Target, a PF08974 domain protein from Propionibacterium acidifaciens: MLISCFVAPDDEQAAQVIDWPSGPVEPAGDAEGQDAFPVVDTKIEPVVTLTKLAEILSGIPYDELAADKRISTLLAQKDEYEVLVLTVSDSVKAALAGASDEDLVRAAGPWSQIEEFHGLIDPDDLLEVMRELGLLARQAVDSGHSMYVWWCA

Starting binder, a nanobody (VHH): QVQLQESGGGLVQAGGSLRLSCAASGSISIFNIMGWYRQAPGKQRELVAHSTRNGSTMYADSVKGRFTISRDNAKNTVYLQMNSLKPEDTAVYYCNAVNLRYDGSIDKYWGQGTQVTVSS

In silico complex, binder last:
């Protein structure tokens, strides 16, 4: 399975990724020749775990973050949900974009201990992923774009 | 461990209405996605409509404006209100539920199907 976070200008363009066999890294079909979207391959469940990361980084309670309308909105699916395109909430994007490297270093331990990881993920590996996601989120903020997930089972 | 039970299918004249129900039982209390697929004889199974946990909906173009999906999370049940039925809507209708797991896997569950037949 593959899970990638990516940045696109709007929901319509993000949804087109459903038809790209390799996901956001390689435009295909009608979009062939278009530049790829910025992407991070996370291999991490991107809804509950990222919302808990946003709670750690921002201090906003999970339930308040999860009330965002864009928490995991399904934009497209293919092959009876074998492939999904989902939104990432603006709150998660803002928390990642606003975090300093010092904030990410402090968050790695607490994030590694959330129950969804079952104590199986090394905080140093998570820190590497967080740094990539932070850069991606800043790209989205700087361009006025949004973050999305491509999820291939 | 998860079971989906459809009801509400049957025979109806063109222009009529039916309401399908699908009740989920088992260990999962709220699914990320619940919805309806249909399969006519000799055709591939196709999405009719789905509803997400946060209330978003999607409809096939062929049913838009005629069918309405809704959920009752307290009853773990999804409904499909089918109005202005056409003979082309004749199919077996399958309930579907999707759970997005924390390990990154996508679990899919299907009901046994309920026949909808629309006579001219």
């Amino acid at each position: 399975m593959l899970i990638s976070c990516f940045v696109a200008p709007d929901d319509e363009q993000a949804a087109q990724v459903i038809d790209w066999p390799s996901g956001p890294v390689e435009p295909a079909g009608d979009a062939e020749g278009q530049d790829a979207f910025p992407v991070v391959d996370t291999k991490i469940e991107p809804v509950v775990t990222l919302t808990k990361l946003a709670e750690i980084l921002s201090g906003i309670p999970y339930d308040e973050l999860a009330a965002d309308k864009r928490i995991s909105t399904l934009l497209a699916q293919k092959d009876e949900y074998e492939v999904l395109v989902l939104t990432v909430s603006d709150s998660v994007k803002a928390a990642l974009a606003g975090a300093s490297d010092e904030d990410l270093v402090r968050a790695a331990g607490p994030w590694s201990q959330i129950e969804e990881f079952h104590g199986l993920i090394d905080p140093d590996d998570l820190l590497e992923v967080m740094r990539e996601l932070g850069l991606l989120a800043r790209q989205a903020v700087d361009s006025g774009h949004s973050m999305y997930v491509w999820w291939c089972a | 461990q998860v079971q989906l039970q459809e009801s509400g299918g049957g025979l109806v004249q063109a222009g009529g209405s039916l309401r399908l129900s699908c009740a989920a039982s088992g260990s999962i209390s709220i699914f990320n996605i619940m919805g309806w697929y249909r399969q006519a004889p000799g055709k591939q199974r196709e999405l009719v409509a789905h509803s997400t946990r946060n209330g978003s909906t999607m409809y096939a173009d062929s049913v838009k404006g005629r069918f309405t999906i809704s959920r009752d999370n307290a009853k773990n049940t999804v409904y499909l209100q089918m109005n202005s039925l056409k003979p082309e809507d004749t199919a077996v209708y399958y309930c579907n539920a999707v759970n997005l797991r924390y390990d990154g896997s996508i679990d899919k569950y299907w009901g046994q199907g309920t026949q909808v037949t629309v006579s001219s």

Residues are numbered sequentially along each chain, not by an antibody scheme. All structures and binding outcomes here are computed predictions rather than measurements.

The site spans the target loop carrying Glu80 and Tyr81, a hydrophobic patch around Leu84 and Trp151, and an acidic region at Glu45 and Glu116. Binder Ile33, Tyr37, His50 and Val98 surround target Tyr81, while binder Arg45 and Lys108 form salt bridges with target Glu80 and Glu82, respectively. From CDR3, Leu100 and Ile106 cover the hydrophobic patch and Tyr102 reaches the acidic region. Each step edits the best design so far, the incumbent, and is compared with it.

Step 1. Carrying Arg101His/Gly104Trp in CDR3, the binder is predicted to be greatly impaired in binding. Originally, Arg101 only grazes target Glu45 and Trp151, and the Gly104 backbone hydrogen-bonds to Trp151. The variant cannot be placed reliably on the target. An indole may be too bulky where the backbone approaches so closely, but the two effects are not separated. Neither edit is kept.

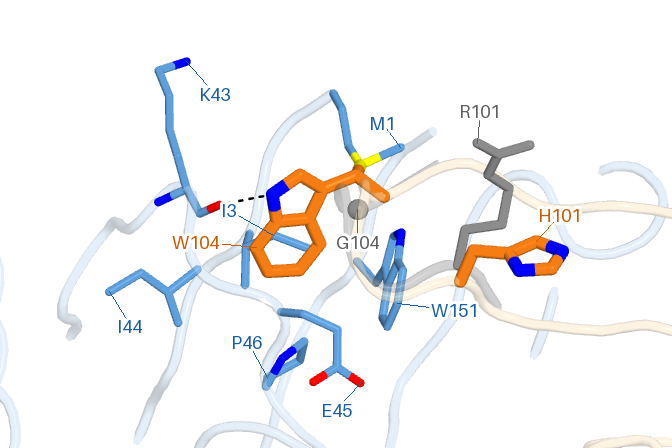
Arg101His/Gly104Trp with target Met1, Glu45 and Trp151, showing old side chains in gray, new ones in orange and target residues in blue. The close-ups each come from a single predicted structure, whose polar contacts are dashed; the text counts only contacts that most of the models share.

Step 2. The binder bearing Leu100Tyr outperforms the incumbent in the prediction and replaces it. Both leucine and tyrosine rest against target Leu84 and Trp151, and the aromatic ring plausibly offers this patch a broader packing surface. The gain comes despite the loss of a hydrogen bond from binder Lys108 to the backbone of target Glu80.

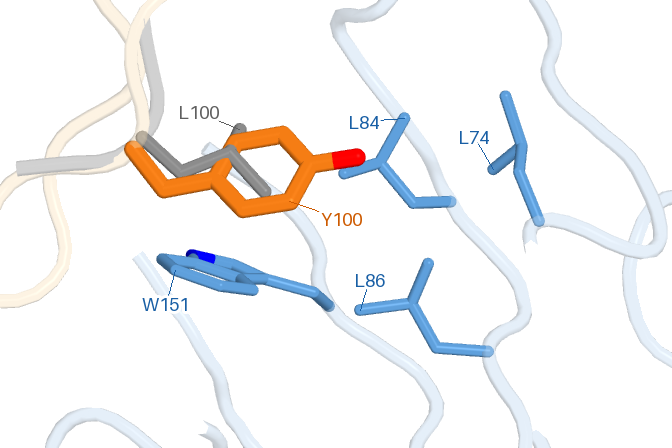
Leu100Tyr with target Leu74, Leu84, Leu86 and Trp151.

Step 3. According to the prediction, Ile106Tyr makes the binder far worse at holding the target. Isoleucine nestles against target Leu84, Trp151 and Ala153, whereas tyrosine yields no dependable bound arrangement. The patch that accepts a ring from position 100 may lack room for one from position 106. Isoleucine stays.

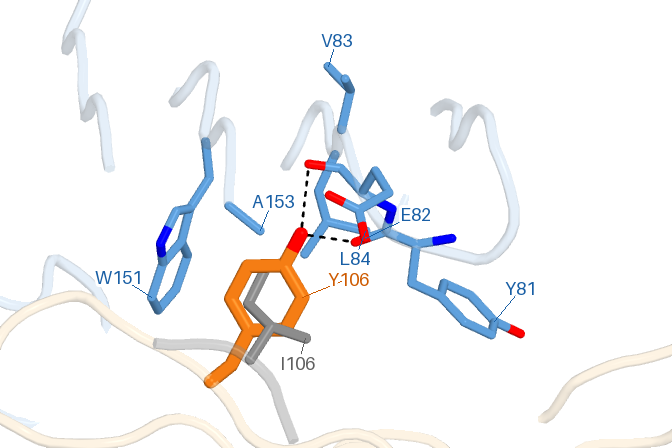
Ile106Tyr with target Tyr81, Leu84, Trp151 and Ala153.

Step 4. With Arg101Ile, predicted binding is impaired relative to the incumbent, and the edit is dropped. Like arginine, isoleucine only brushes target Glu45 and Trp151, but the neighbouring binder Tyr102 loses its contact with Glu45. Arginine may help indirectly, through loop shape or its positive charge near an acidic surface.

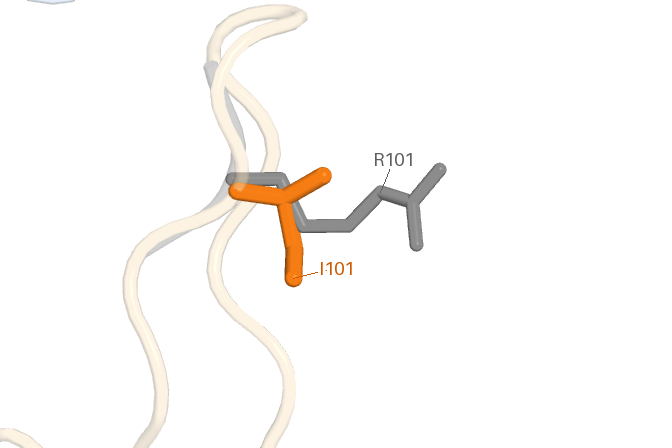
Arg101Ile, with no target residue near enough to be drawn.

Step 5. The binder bearing Ile106Asp is computed to underperform the incumbent by a wide margin. Its position on the target becomes uncertain. Setting a carboxylate where isoleucine meets target Leu84, Trp151 and Ala153 would probably strip water from a charge without supplying a partner. Ile106 is retained.

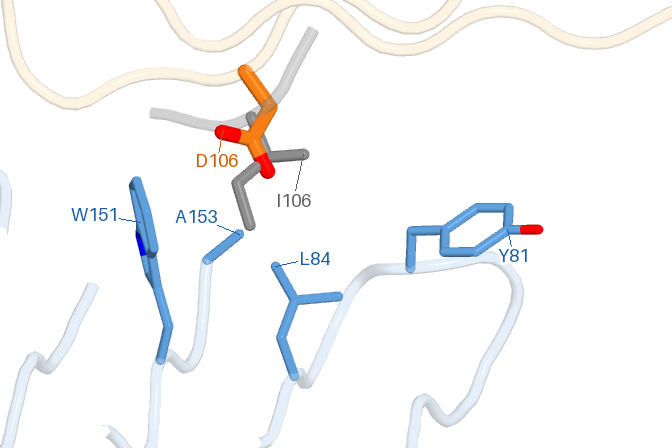
Ile106Asp, overlaid on the earlier design's pose, with target Tyr81, Leu84, Trp151 and Ala153.

Step 6. The prediction is that Tyr102Ser makes the binder better at holding the target, and the edit joins Tyr100 in the incumbent. Tyrosine at 102 lies against target Glu45, Glu116 and His118 and hydrogen-bonds to the histidine, while serine touches only Glu116. The lost contacts do not explain the gain, although a small polar residue may sit more easily beside this acidic surface than an aromatic ring.

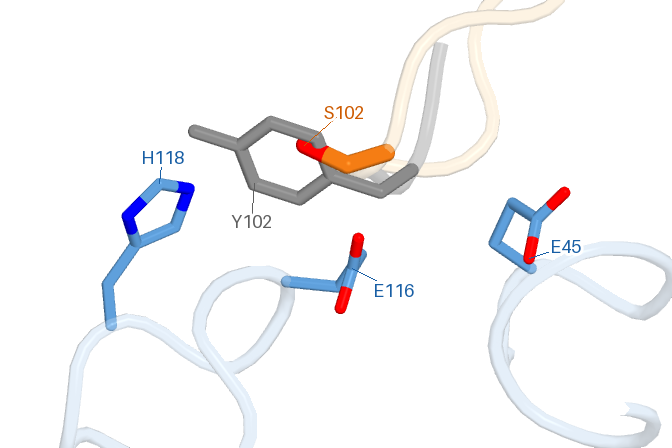
Tyr102Ser with target Glu45, Glu116 and His118.

Step 7. Carrying Ile33Met/Tyr100Met, the binder is severely impaired in modelled binding, and the pair is discarded. In CDR1, Met33 keeps the contact with target Tyr81 and also reaches Leu74. Binder Met100 retains target Trp151 but loses Leu84. Elsewhere, binder His50 gains target Leu74, and binder Lys108 trades contact with target Tyr81 for a hydrogen bond to the Glu80 backbone. Poorer coverage of Leu84 or the flexibility of methionine could be responsible, but neither edit is isolated.

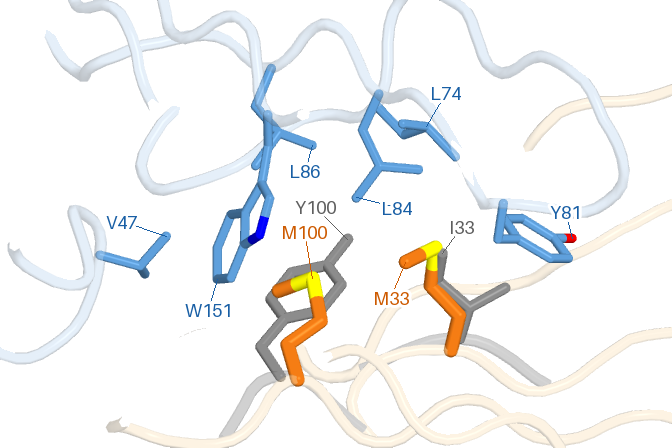
Ile33Met/Tyr100Met with target Leu74, Tyr81, Leu84 and Trp151.

Step 8. The binder bearing Arg101Leu/Ile106Tyr falls far short of the incumbent in the prediction and is set aside. No credible complex emerges. Arg101 is marginal to the interface, whereas Ile106 sits directly on the target's hydrophobic patch. Since Ile106Tyr alone has a similar effect in step 3, it is probably sufficient to explain the loss.

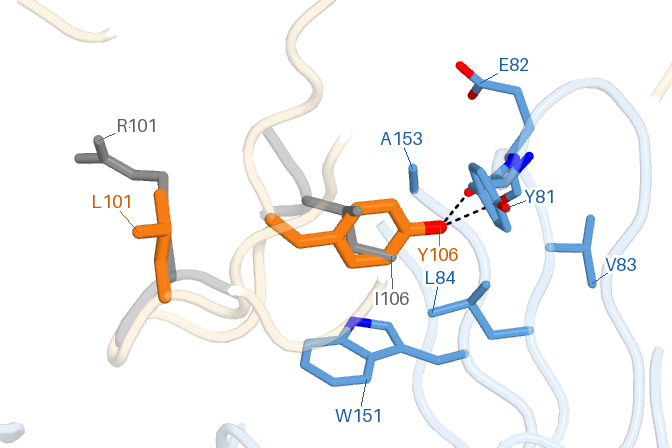
Arg101Leu/Ile106Tyr with target Tyr81, Leu84, Trp151 and Ala153.

Step 9. As modelled, Ser102Lys makes the binder worse at holding the target, so serine remains. Lysine preserves the contact with target Glu116 and adds salt bridges to Glu115 and Glu116. These look favourable, but exposed ion pairs may not repay the cost of desolvating and ordering a long side chain.

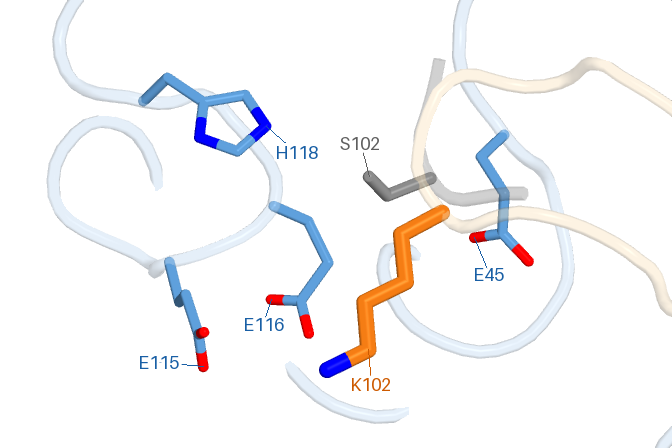
Ser102Lys with target Glu45, Glu115, Glu116 and His118.

Step 10. Carrying Ser102Arg, the binder is essentially unchanged in predicted binding, and the incumbent stands. Arginine also touches target Glu116 and forms the same salt bridges as lysine, while approaching the like charge of target Lys52. Attraction and its costs may roughly cancel. The contacts do not show why arginine fares better than lysine.

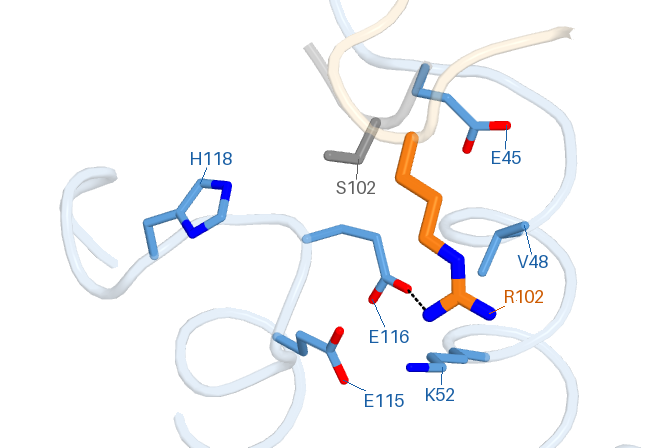
Ser102Arg with target Lys52, Glu115, Glu116 and His118.

Step 11. The binder bearing Ile33Met/Ser102Lys is predicted to underperform the incumbent badly, and neither edit is adopted. Ile33 and Ser102 contact target Tyr81 and Glu116, respectively, but the variant's placement is too uncertain to assign new contacts. The loss exceeds that of Ser102Lys alone, suggesting that Met33 adds harm, at least in this combination.

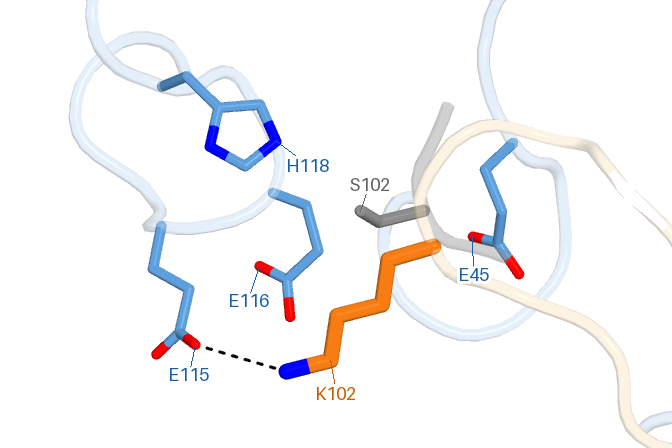
Ser102Lys with target Glu45, Glu115, Glu116 and His118.

Step 12. According to the prediction, His50Trp in CDR2 weakens the binder's hold on the target. Histidine both leans on target Tyr81 and hydrogen-bonds to it. Tryptophan gives up these interactions for target Leu74, Ala76 and Gln77, while binder Ile33 and Tyr100 pick up target Leu74 and Val47, respectively. The added packing apparently cannot replace the specific pairing with Tyr81, and His50 is kept.

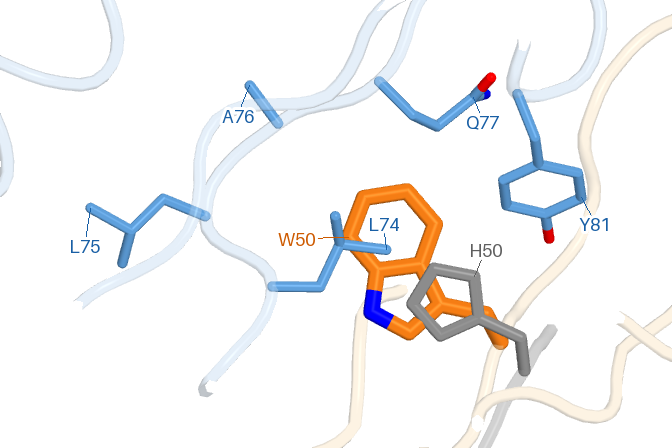
His50Trp with target Leu74, Ala76, Gln77 and Tyr81.

Step 13. With Gly104Asn, computed binding is greatly impaired, and the edit is rejected. The backbone hydrogen bond to target Trp151 survives. The new side chain meets target Met1, Ile3 and Glu45 and hydrogen-bonds to the backbones of Lys43 and Glu45. These additions do not account for the loss, which may reflect crowding or the cost of burying an amide.

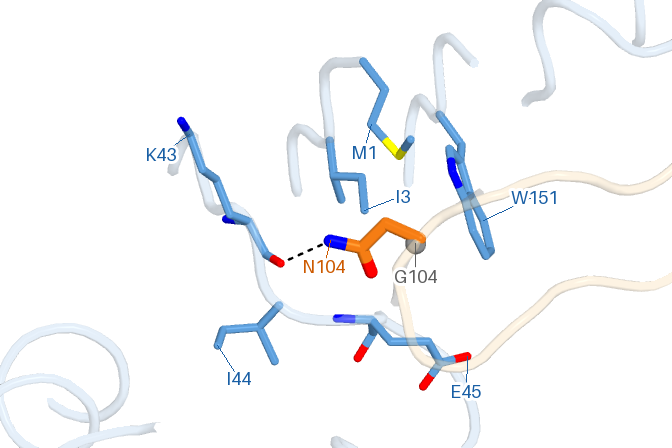
Gly104Asn with target Met1, Ile3, Lys43, Glu45 and Trp151.

Step 14. The binder bearing Asn99Val/Gly104Ala is predicted to outperform the incumbent, and both edits are carried forward. Ala104 maintains the backbone hydrogen bond to target Trp151 and adds contact with Met1 and Glu45, so a methyl group may fit where larger groups do not. Neither asparagine nor valine at binder position 99 contacts the target consistently, but valine could stabilise the CDR3 conformation. The gain belongs to the pair.

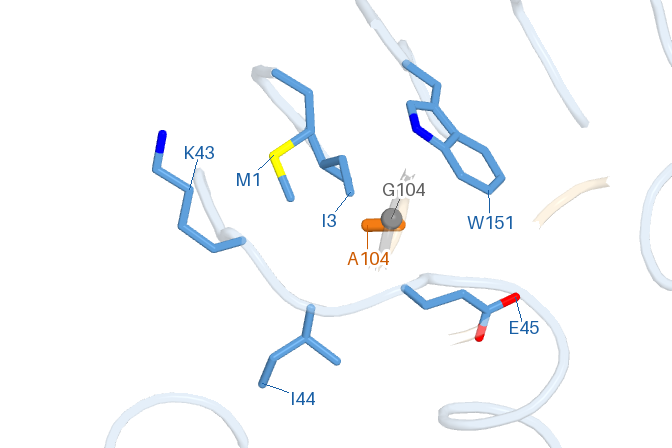
Gly104Ala with target Met1, Ile3, Glu45 and Trp151.

Step 15. In the prediction, Ile33Thr makes the binder much worse at holding the target, and isoleucine stays. Ile33 lies against target Tyr81, whereas the variant has no well-defined binding mode. Threonine preserves the branching but is shorter and more polar, which probably suits the aromatic ring less well.

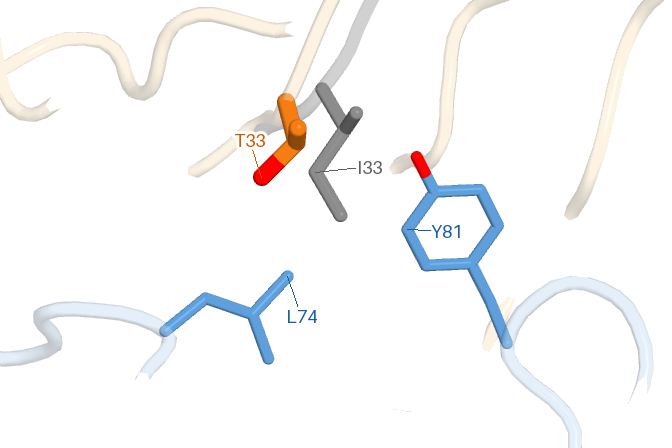
Ile33Thr with target Leu74 and Tyr81.

Step 16. Carrying Ile33Met/Val98Leu, the binder is expected to bind far more weakly than the incumbent, which is retained. Both original residues touch target Tyr81, and the variant gives no trustworthy complex. Replacing two β-branched side chains may distort the surface that receives the ring, though their separate contributions are unknown.

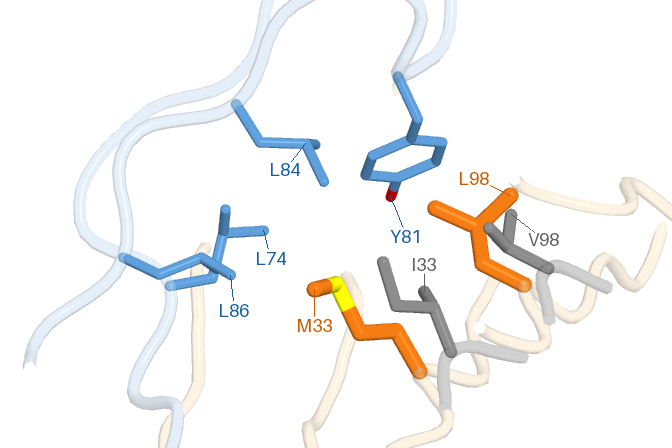
Ile33Met/Val98Leu with target Leu74, Tyr81, Leu84 and Leu86.

Step 17. The binder bearing Val98Ile underperforms the incumbent in predicted binding, so valine is kept. Isoleucine still contacts target Tyr81, and binder Lys108 gains a hydrogen bond to the backbone of target Glu80. No lost contact explains the decline, but the extra carbon may crowd a close fit.

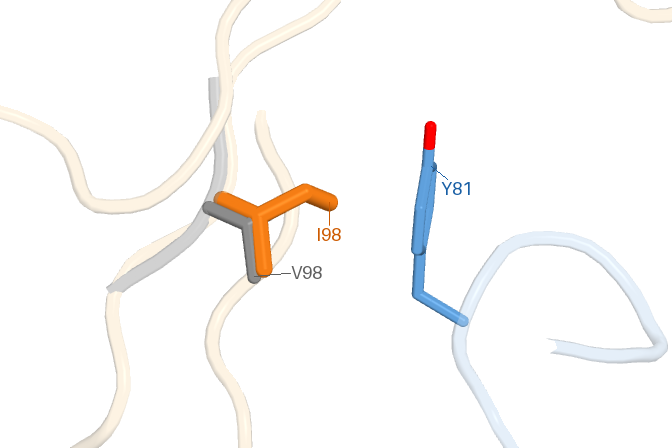
Val98Ile with target Tyr81.

The best design overall carries Asn99Val/Leu100Tyr/Tyr102Ser/Gly104Ala. It is predicted to bind far better than the starting nanobody, and its interface is modelled with confidence.

Final binder: QVQLQESGGGLVQAGGSLRLSCAASGSISIFNIMGWYRQAPGKQRELVAHSTRNGSTMYADSVKGRFTISRDNAKNTVYLQMNSLKPEDTAVYYCNAVVYRSDASIDKYWGQGTQVTVSS

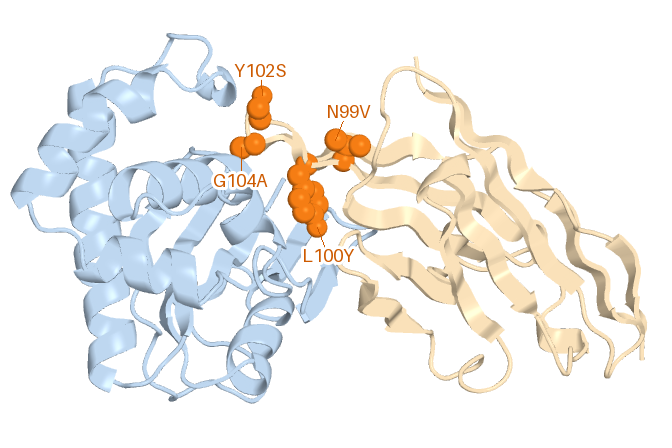
The whole final complex, with the target in pale blue, the binder in pale orange and side chains that differ from the start as orange spheres.

For this target, the predictions favour a close fit around Tyr81 and over the Leu84 and Trp151 patch. Target Tyr81 is best served by β-branched hydrophobic residues, binder Ile33 and Val98, together with the hydrogen-bonding His50. The patch prefers aromatic tyrosine at binder position 100 and aliphatic isoleucine at 106. Position 104 favours a small residue that keeps the backbone hydrogen bond to target Trp151, with alanine doing best when accompanied by Val99. Serine suffices at binder position 102, where arginine does about as well, and Arg101 is worth keeping despite its slight contact.

Several binder residues support the final interface but are untested by edits: Tyr37 and Trp110 against target Glu80, Arg45 and Lys108 paired with target Glu80 and Glu82, and Asn54 hydrogen-bonded to target Thr73 and the Lys69 backbone. On the binder, the predictions disfavour tyrosine or aspartate at 106, asparagine and probably bulkier groups at 104, lysine at 102, tryptophan at 50, enlargement at 98, and threonine or probably methionine at 33. Added hydrogen bonds and salt bridges do not by themselves signal stronger predicted binding.